# Nanobody substitutions at the surface of acylphosphatase

Target, a eukaryotic acylphosphatase: METHTYHIRGKVQNVMFRQTLIRAALNRGLRGGATNEKPDKHLVSLTLSGQKNKIDEIINFLKSGQSLNSWHAQAQSVNELPNVIPIEQHQVTTDNVDQFHWNPSVQFYLN

Starting nanobody, numbered sequentially along the chain: DVQLVESGGGLVQPGGSLRLSCAASESLSRISAVAWYRQGPGEQRELVAVIFRRGITKYADSVKGRFTISRDNAKNMVYLLMSNLRPEDTAVYYCNRFGGVPWGQGTQVTVSS

Folding the sequences together gives this model.
């Protein structure tokens, strides 16, 4: 069981980026949280907690530069932070993601 | 990888009821959300209902109050109970992960006018 926090830069706000990541975390038995960092509209912080190999599946997908979903959410860089942002401080978490509005036509490429 | 297979379609009169089934090949706990979609003749595929792992459900406005999505984790099944069916509900219905690709063959529901 490991917990890591990352800064992710790219096309990451207003494209269901946080929701896509957190649903992918749920599908892997992870806990997690993601936050749009102000004032930088291209920056998200992400905390993942669980099995290392499952965390790496998500991180490696992000580093590949592939689109996460049909809204073209995409990471350009991923940098691990030295300190963990606790999951409960994040905006979208594995505990609340089901409460967020969803676009009925979205396709998830990271699922 | 969990596969989802839909069944239970058929011919029904307006006002009738029908229950569609979606069988998962493995535990539903590995799927954060399961959705039913439908595609009528000459139409684009549309989301009908979704059920999330924690039991929250959401519906398209056109089916609210008439359709109920549910899950049975012990049987690895997701159901769509369709009540008070209308001719405009005629479509091929698909069960899939929410936002997932590719699509299966679907199950035909025909509501005779």
């Amino acid at each position: 069981m490991e917990t890591h926090t990352y800064h992710i830069r790219g096309k990451v706000q207003n494209v269901m980026f946080r929701q896509t990541l957190i649903r992918a975390a749920l599908n892997r038995g992870l806990r997690g949280g993601a936050t749009n960092e102000k004032p930088d509209k291209h920056l998200v912080s992400l905390t993942l907690s669980g099995q290392k190999n499952k965390i790496d599946e998500i991180i490696n997908f992000l580093k590949s530069g592939q689109s996460l979903n049909s809204w073209h959410a995409q990471a350009q860089s991923v940098n691990e932070l030295p300190n963990v942002i606790p999951i409960e401080q994040h905006q979208v978490t594995t505990d609340n993601v089901d409460q967020f509005h969803w676009n009925p036509s979205v396709q998830f490429y990271l699922n | 990888d969990v596969q989802l297979v839909e069944s239970g379609g058929g011919l029904v009169q307006p006002g009738g009821s029908l229950r569609l089934s979606c069988a998962a090949s493995e535990s539903l706990s590995r799927i954060s959300a399961v959705a039913w979609y439908r595609q009528g003749p000459g139409e684009q595929r549309e989301l009908v209902a979704v059920i999330f792992r924690r039991g929250i459900t959401k519906y398209a406005d056109s089916v609210k109050g008439r359709f109920t999505i549910s899950r049975d984790n012990a049987k690895n099944m997701v159901y769509l109970l369709m009540s008070n069916l209308r001719p405009e509900d005629t479509a091929v219905y698909y069960c899939n992960r929410f936002g997932g690709v590719p699509w299966g063959q679907g199950t035909q529901v025909t509501v005779s006018s």

None of these binders was made or assayed; all structures and binding effects are computed predictions.

## The CDR loops along the target surface

With Arg53Val and Lys58Thr, both in CDR2, predicted affinity decreased relative to the starting template. Arg53 had only grazed target Leu26 and Asp98, whereas Lys58 had hydrogen-bonded to the backbone of target Phe100 and lain against Trp102. Threonine is probably too short to do both, but the mutant gave no reliable pose in which to check.

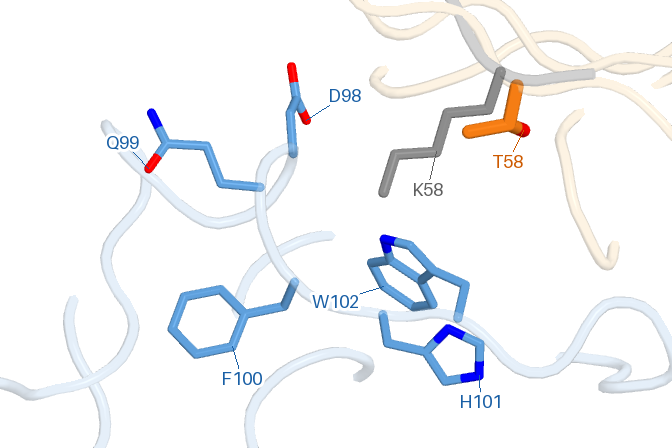
Lys58Thr beside target Phe100 and Trp102, with the old side chain gray, the new one orange and target residues blue. Throughout, dashed lines are the polar contacts of just the one model drawn; the discussion ignores those that don't recur across predictions.

With Arg53Ser and Arg97Lys, the binder was predicted to bind better, and this mutant became the template. Ser53 made no persistent contact. In CDR3, Arg97 had brushed target Asn27 and Asn111, and lysine brushed only Asn111. These marginal contacts did not explain the gain.

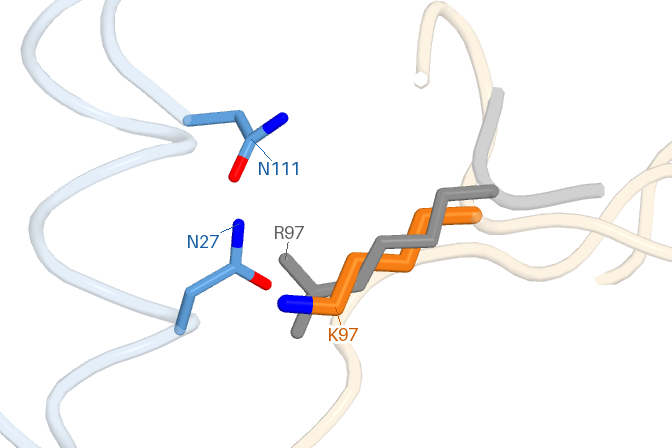
Arg97Lys with target Asn27 and Asn111.

Carrying Ile31Leu and Gly99Met, the binder appeared in the model to bind less tightly. CDR1 residue 31 still just reached target Asn27. In CDR3, Met99 kept glycine's main-chain hydrogen bond to target Phe108 and added packing against Trp102, Pro104, Val106 and Phe108. Binder Lys58 gained a bond to the target Asp98 backbone, but binder Phe98 lost its contact with Phe108. Methionine may have competed with its neighbor for one hydrophobic patch.

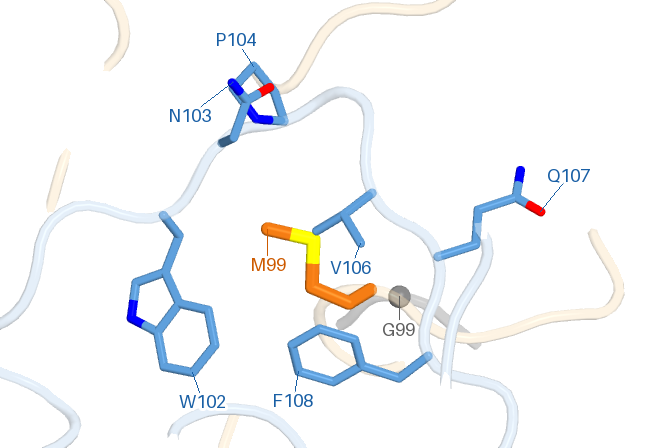
Gly99Met with target Trp102, Pro104, Val106 and Phe108.

Following Ile56Thr and Val101Tyr, computed affinity fell, and the binder could not be placed with confidence. Ile56 in CDR2 had lightly touched target Asp98 and Gln99, while Val101 in CDR3 had rested on target Gln107. A bulky ring may fit poorly there, though either substitution could have been responsible.

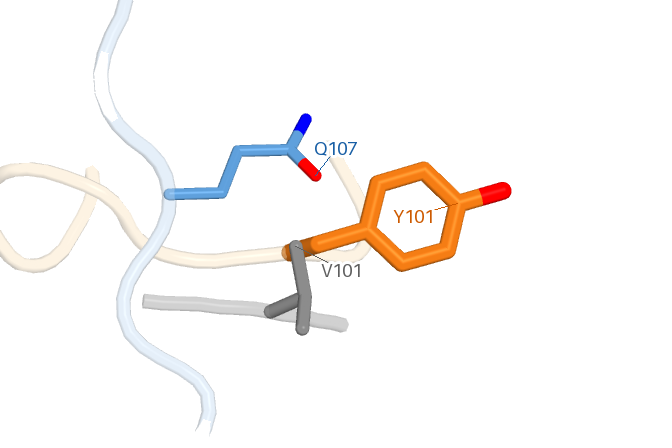
Val101Tyr beside target Gln107.

The mutant combining Phe52Tyr and Arg54Glu was expected to bind far worse, and its pose was unresolved. In CDR2, Phe52 had packed against target Arg23, Asp98 and Trp102, and Arg54 had formed a salt bridge with target Asp95. Glutamate would put like charges together, while tyrosine would bring a hydroxyl into a packed site.

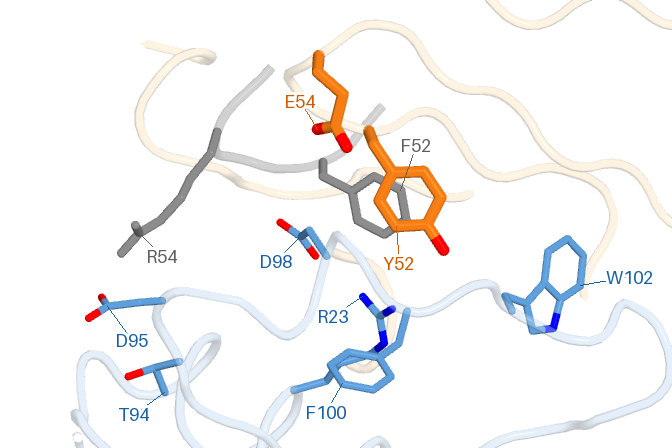
Phe52Tyr and Arg54Glu with target Arg23, Asp95, Asp98 and Trp102.

With Phe52Tyr and Gly99Ser, modelled binding was much weaker, again without a trustworthy pose. The salt-bridging arginine was retained this time, so suspicion fell on the added hydroxyl at 52 or on the loss of glycine, whose flexibility may help the binder's backbone pair with target Phe108.

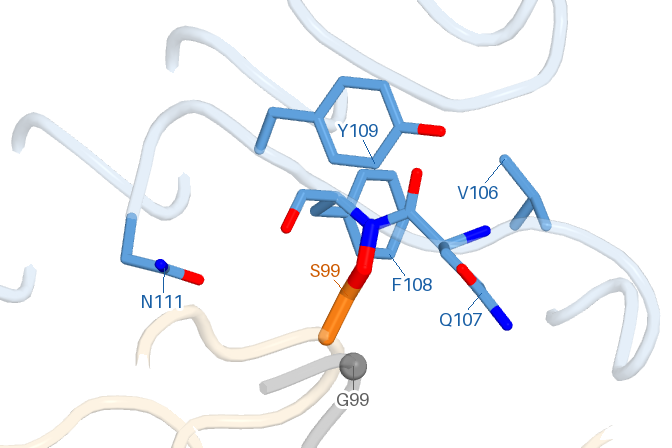
Gly99Ser near target Gln107 and Phe108.

Predicted affinity dropped sharply after Phe98Gln and Gly99Gln, and no convincing complex emerged. Binder Phe98 had sat against target Trp102 and Phe108, next to the main-chain bond from Gly99. Two polar amides were probably a poor match for that aromatic surface.

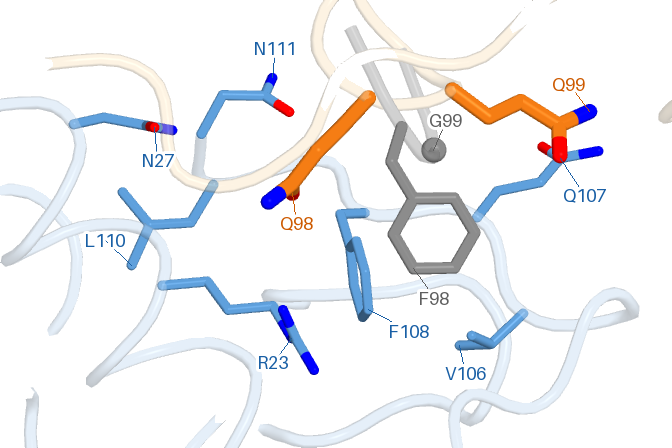
Phe98Gln and Gly99Gln near target Val106 and Phe108.

With Ser32Gly and Lys97Arg in place, the binder was predicted to bind far worse, leaving its position uncertain. Ser32 in CDR1 had packed against the target's helical Arg23 and Leu26 and bonded to Asn27 through both side chain and backbone. Lys97 had scarcely reached target Asn111, so losing the serine hydroxyl seemed the likelier cause.

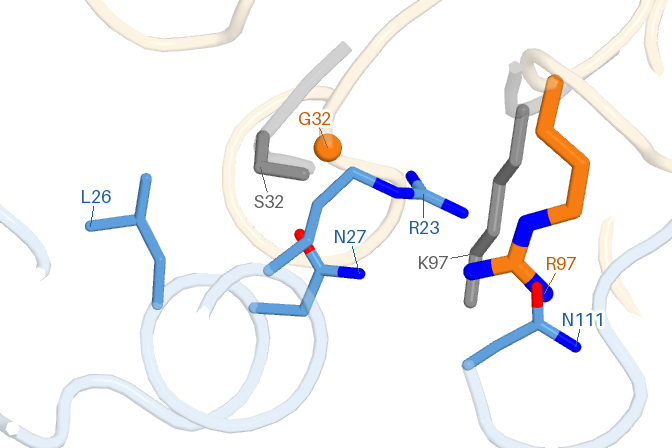
Ser32Gly and Lys97Arg with target Arg23, Leu26, Asn27 and Asn111.

The Val50Ile and Arg54Ile mutant appeared much weaker in the prediction and had no dependable pose. Val50 in CDR2 had made no consistent contact in this template. Isoleucine at 54 could not replace the salt bridge to target Asp95, which may account for the drop.

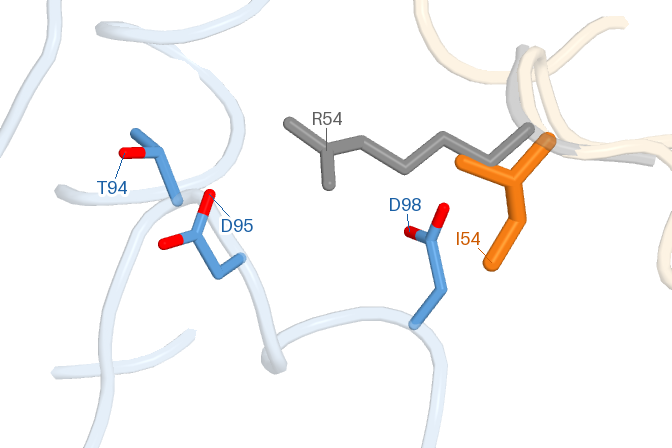
Arg54Ile near target Thr94, Asp95 and Asp98.

## Around target Trp102 and Asn27

Computed affinity increased with Arg30Gly and Phe98Met, and both were carried into the template. CDR1 residue 30 skimmed target Asn27 before and after. Met98 kept the contact with target Trp102 but gave up Phe108. Meanwhile, binder framework Tyr37 came against Trp102, and Lys58 gained a bond to the target Asp98 backbone. Flexible methionine may have let the surfaces settle together, although its effect was not separated from that of Gly30.

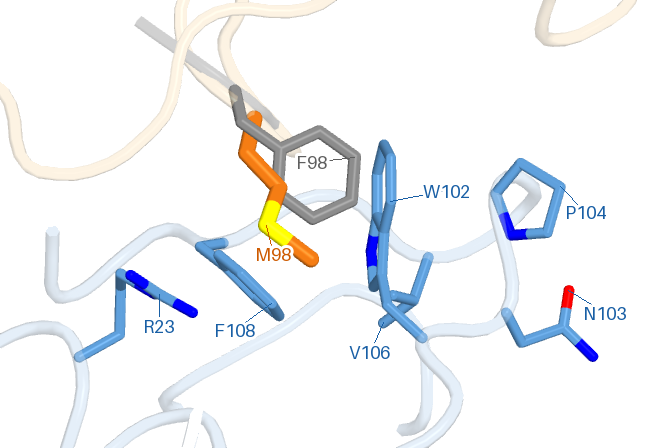
Phe98Met with target Trp102, Pro104 and Phe108.

With Ser32Asp and Gly99Asp, the binder was expected to bind far worse and could not be reliably positioned. Ser32 had by now been hydrogen-bonding to both target Arg23 and Asn27, and Gly99 still paired with target Phe108. Aspartate might seem a natural partner for Arg23, but it is larger than serine, and a second carboxylate near Phe108 would be costly to bury.

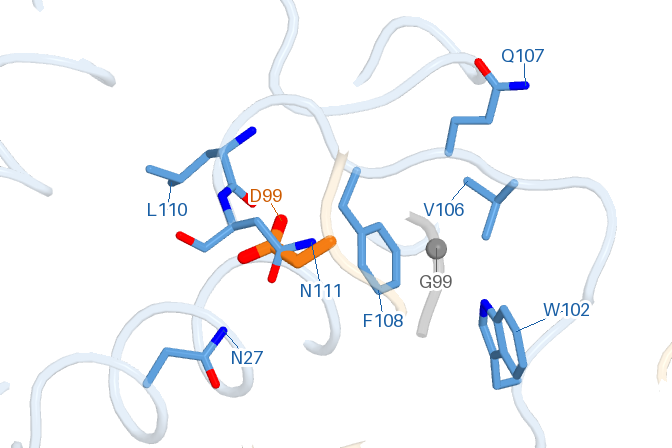
Gly99Asp near target Val106 and Phe108, with the mutant laid onto the template's pose.

Given Ser32Asn and Arg54Ser, the binder appeared to hold far less tightly in the model, with no clear pose. Asparagine can hydrogen-bond, but perhaps not with serine's geometry against target Arg23 and Asn27. Ser54 lacked the charge and reach for a salt bridge to target Asp95.

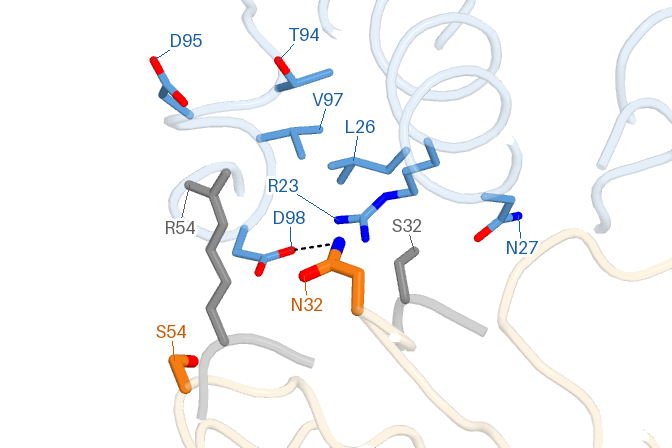
Ser32Asn and Arg54Ser with target Arg23, Asn27 and Asp95.

Following Ala33Ser and Met98Phe, predicted affinity decreased steeply and the pose became uncertain. Ala33 in CDR1 had only brushed target Arg23, while Met98 had lain on target Trp102. Earlier templates had accommodated phenylalanine, so its return may not explain the whole loss; the new hydroxyl at 33 could have contributed.

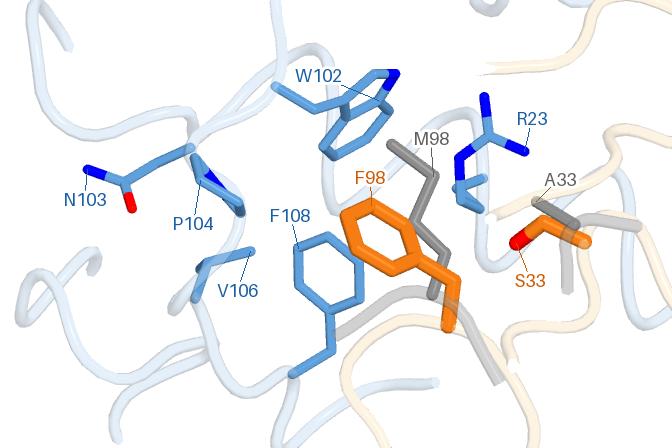
Met98Phe and Ala33Ser with target Arg23, Trp102 and Phe108.

With Ala35Val and Lys97Arg, the binder was predicted to bind better, giving a new template. Ala35 in CDR1 had made no lasting contact, but valine reached target Trp102, and Arg97 packed against target Asn111, which lysine had merely grazed. Binder Tyr37 traded its Trp102 contact for a hydrogen bond to the target Pro104 backbone, and Lys58 lost its bond to target Phe100. Valine plausibly filled a small gap beside the indole. Arginine's presence here also supported blaming Ser32Gly for the earlier loss.

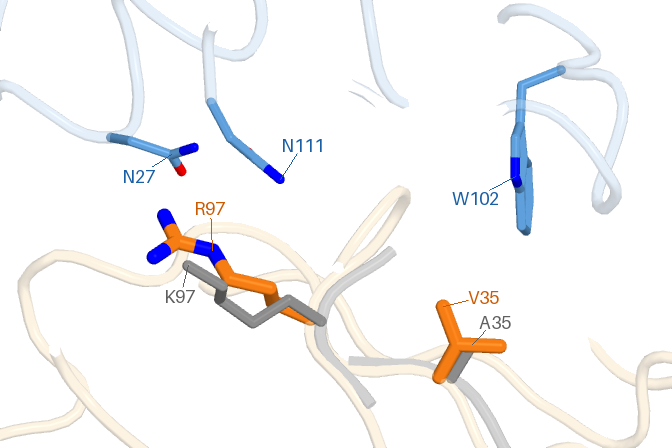
Lys97Arg and Ala35Val with target Asn27, Trp102 and Asn111.

## CDR1 and CDR2 at the target helices and Asp95

With Ile31Thr and Phe52Tyr, modelled binding was much weaker. Residue 31 remained on the fringe of target Asn27. Tyr52 kept the packing against target Arg23 and Asp98 and added a hydrogen bond to Trp102, while binder Met98 gained contact with Arg23. However, binder Ser32 lost its bond to Arg23, Tyr37 its bond to Pro104, and Val50 the packing it made on Trp102 in this template. Accommodating the hydroxyl may have disturbed the surrounding fit, consistent with both earlier Tyr52 mutants.

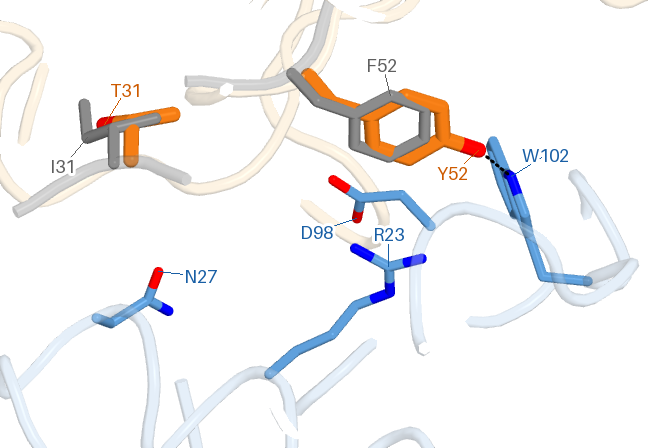
Phe52Tyr and Ile31Thr with target Arg23, Asn27, Asp98 and Trp102.

Computed affinity fell heavily after Ser32Gln and Gly99Ala, and no credible pose remained. Glutamine was probably too long to reproduce serine's close bonds to target Arg23 and Asn27. Alanine added only a methyl group, but even that could restrict the backbone that had paired with target Phe108.

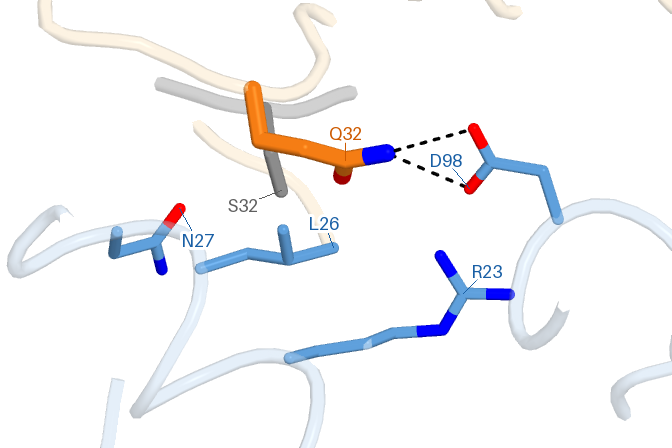
Ser32Gln with target Arg23, Leu26 and Asn27.

The Arg54Leu and Gly100Ile mutant was expected to bind far worse, and its placement was doubtful. In this template Arg54 had bonded to the target Thr94 backbone as well as bridging to Asp95, and a leucine side chain could do neither. Gly100 in CDR3 had hardly touched target Asn111, though a branched residue might also have strained the loop.

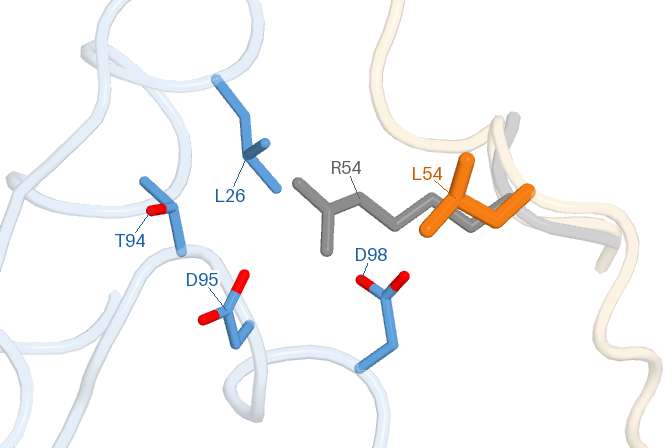
Arg54Leu near target Thr94 and Asp95, with the mutant laid onto the template's pose.

With Ser32Gln and Arg54Phe, the binder appeared far weaker in the prediction, without a settled pose. The pair altered two polar anchors at once, serine's bonds to target Arg23 and Asn27 and arginine's to Thr94 and Asp95. An aromatic ring offers little to a carboxylate.

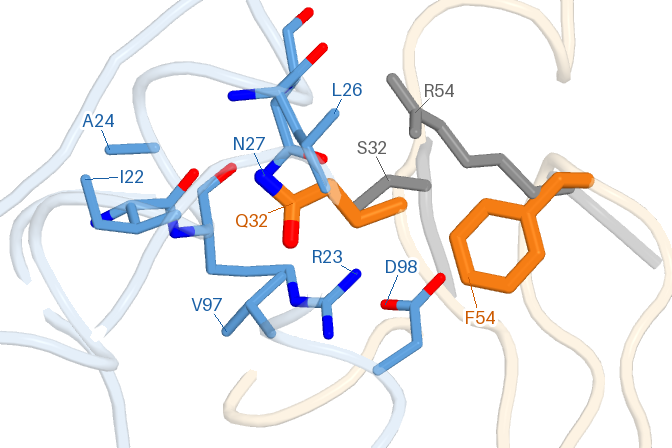
Ser32Gln and Arg54Phe with target Arg23, Leu26, Asn27 and Asp98.

## The assembled interface

The best design was the template produced by Ala35Val and Lys97Arg. It differed from the start by Arg30Gly, Ala35Val, Arg53Ser and Phe98Met, with position 97 back to arginine. It had a confidently modelled interface and was predicted to bind far better than the starting nanobody.

Final nanobody: DVQLVESGGGLVQPGGSLRLSCAASESLSGISAVVWYRQGPGEQRELVAVIFSRGITKYADSVKGRFTISRDNAKNMVYLLMSNLRPEDTAVYYCNRMGGVPWGQGTQVTVSS

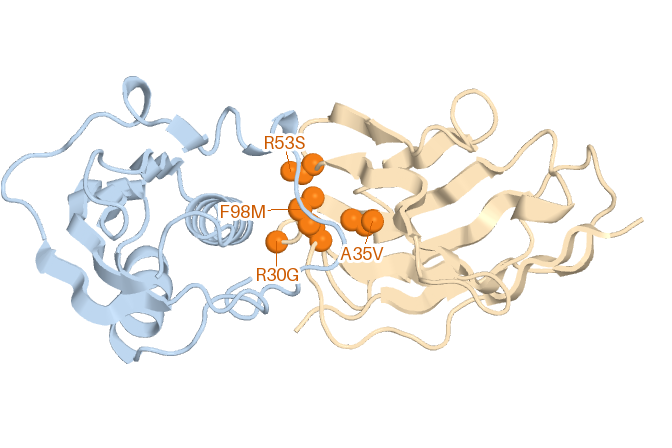
The final complex, with the target pale blue, the binder pale orange and side chains that differ from the start as orange spheres.

The predictions favored nonpolar side chains around target Trp102, supplied by binder Val35, Leu47, Val50 and Met98. In the final model, Met98 also reached target Phe108 and bonded through its backbone to Asn111, while binder Tyr37 and Leu47 covered target Pro104. Alongside, glycine was preferred at binder 99 for the main-chain bond to Phe108, with Val101 resting on target Gln107 and Arg97 on Asn111.

On the polar side, the models favored a small hydroxyl, binder Ser32, against target Arg23 and Asn27, and a long cation, Arg54, for target Thr94 and Asp95. Binder Phe52 packed against target Arg23 and Asp98, and Lys58 reached the Asp98 backbone. Peripheral positions 30 and 53 tolerated small residues.

The predictions argued against replacing Ser32, Arg54 or Gly99, or putting tyrosine at 52. Every such mutant fared worse, although each carried a second substitution, so individual blame remained an inference. They also argued against adding a contact at the expense of those around it.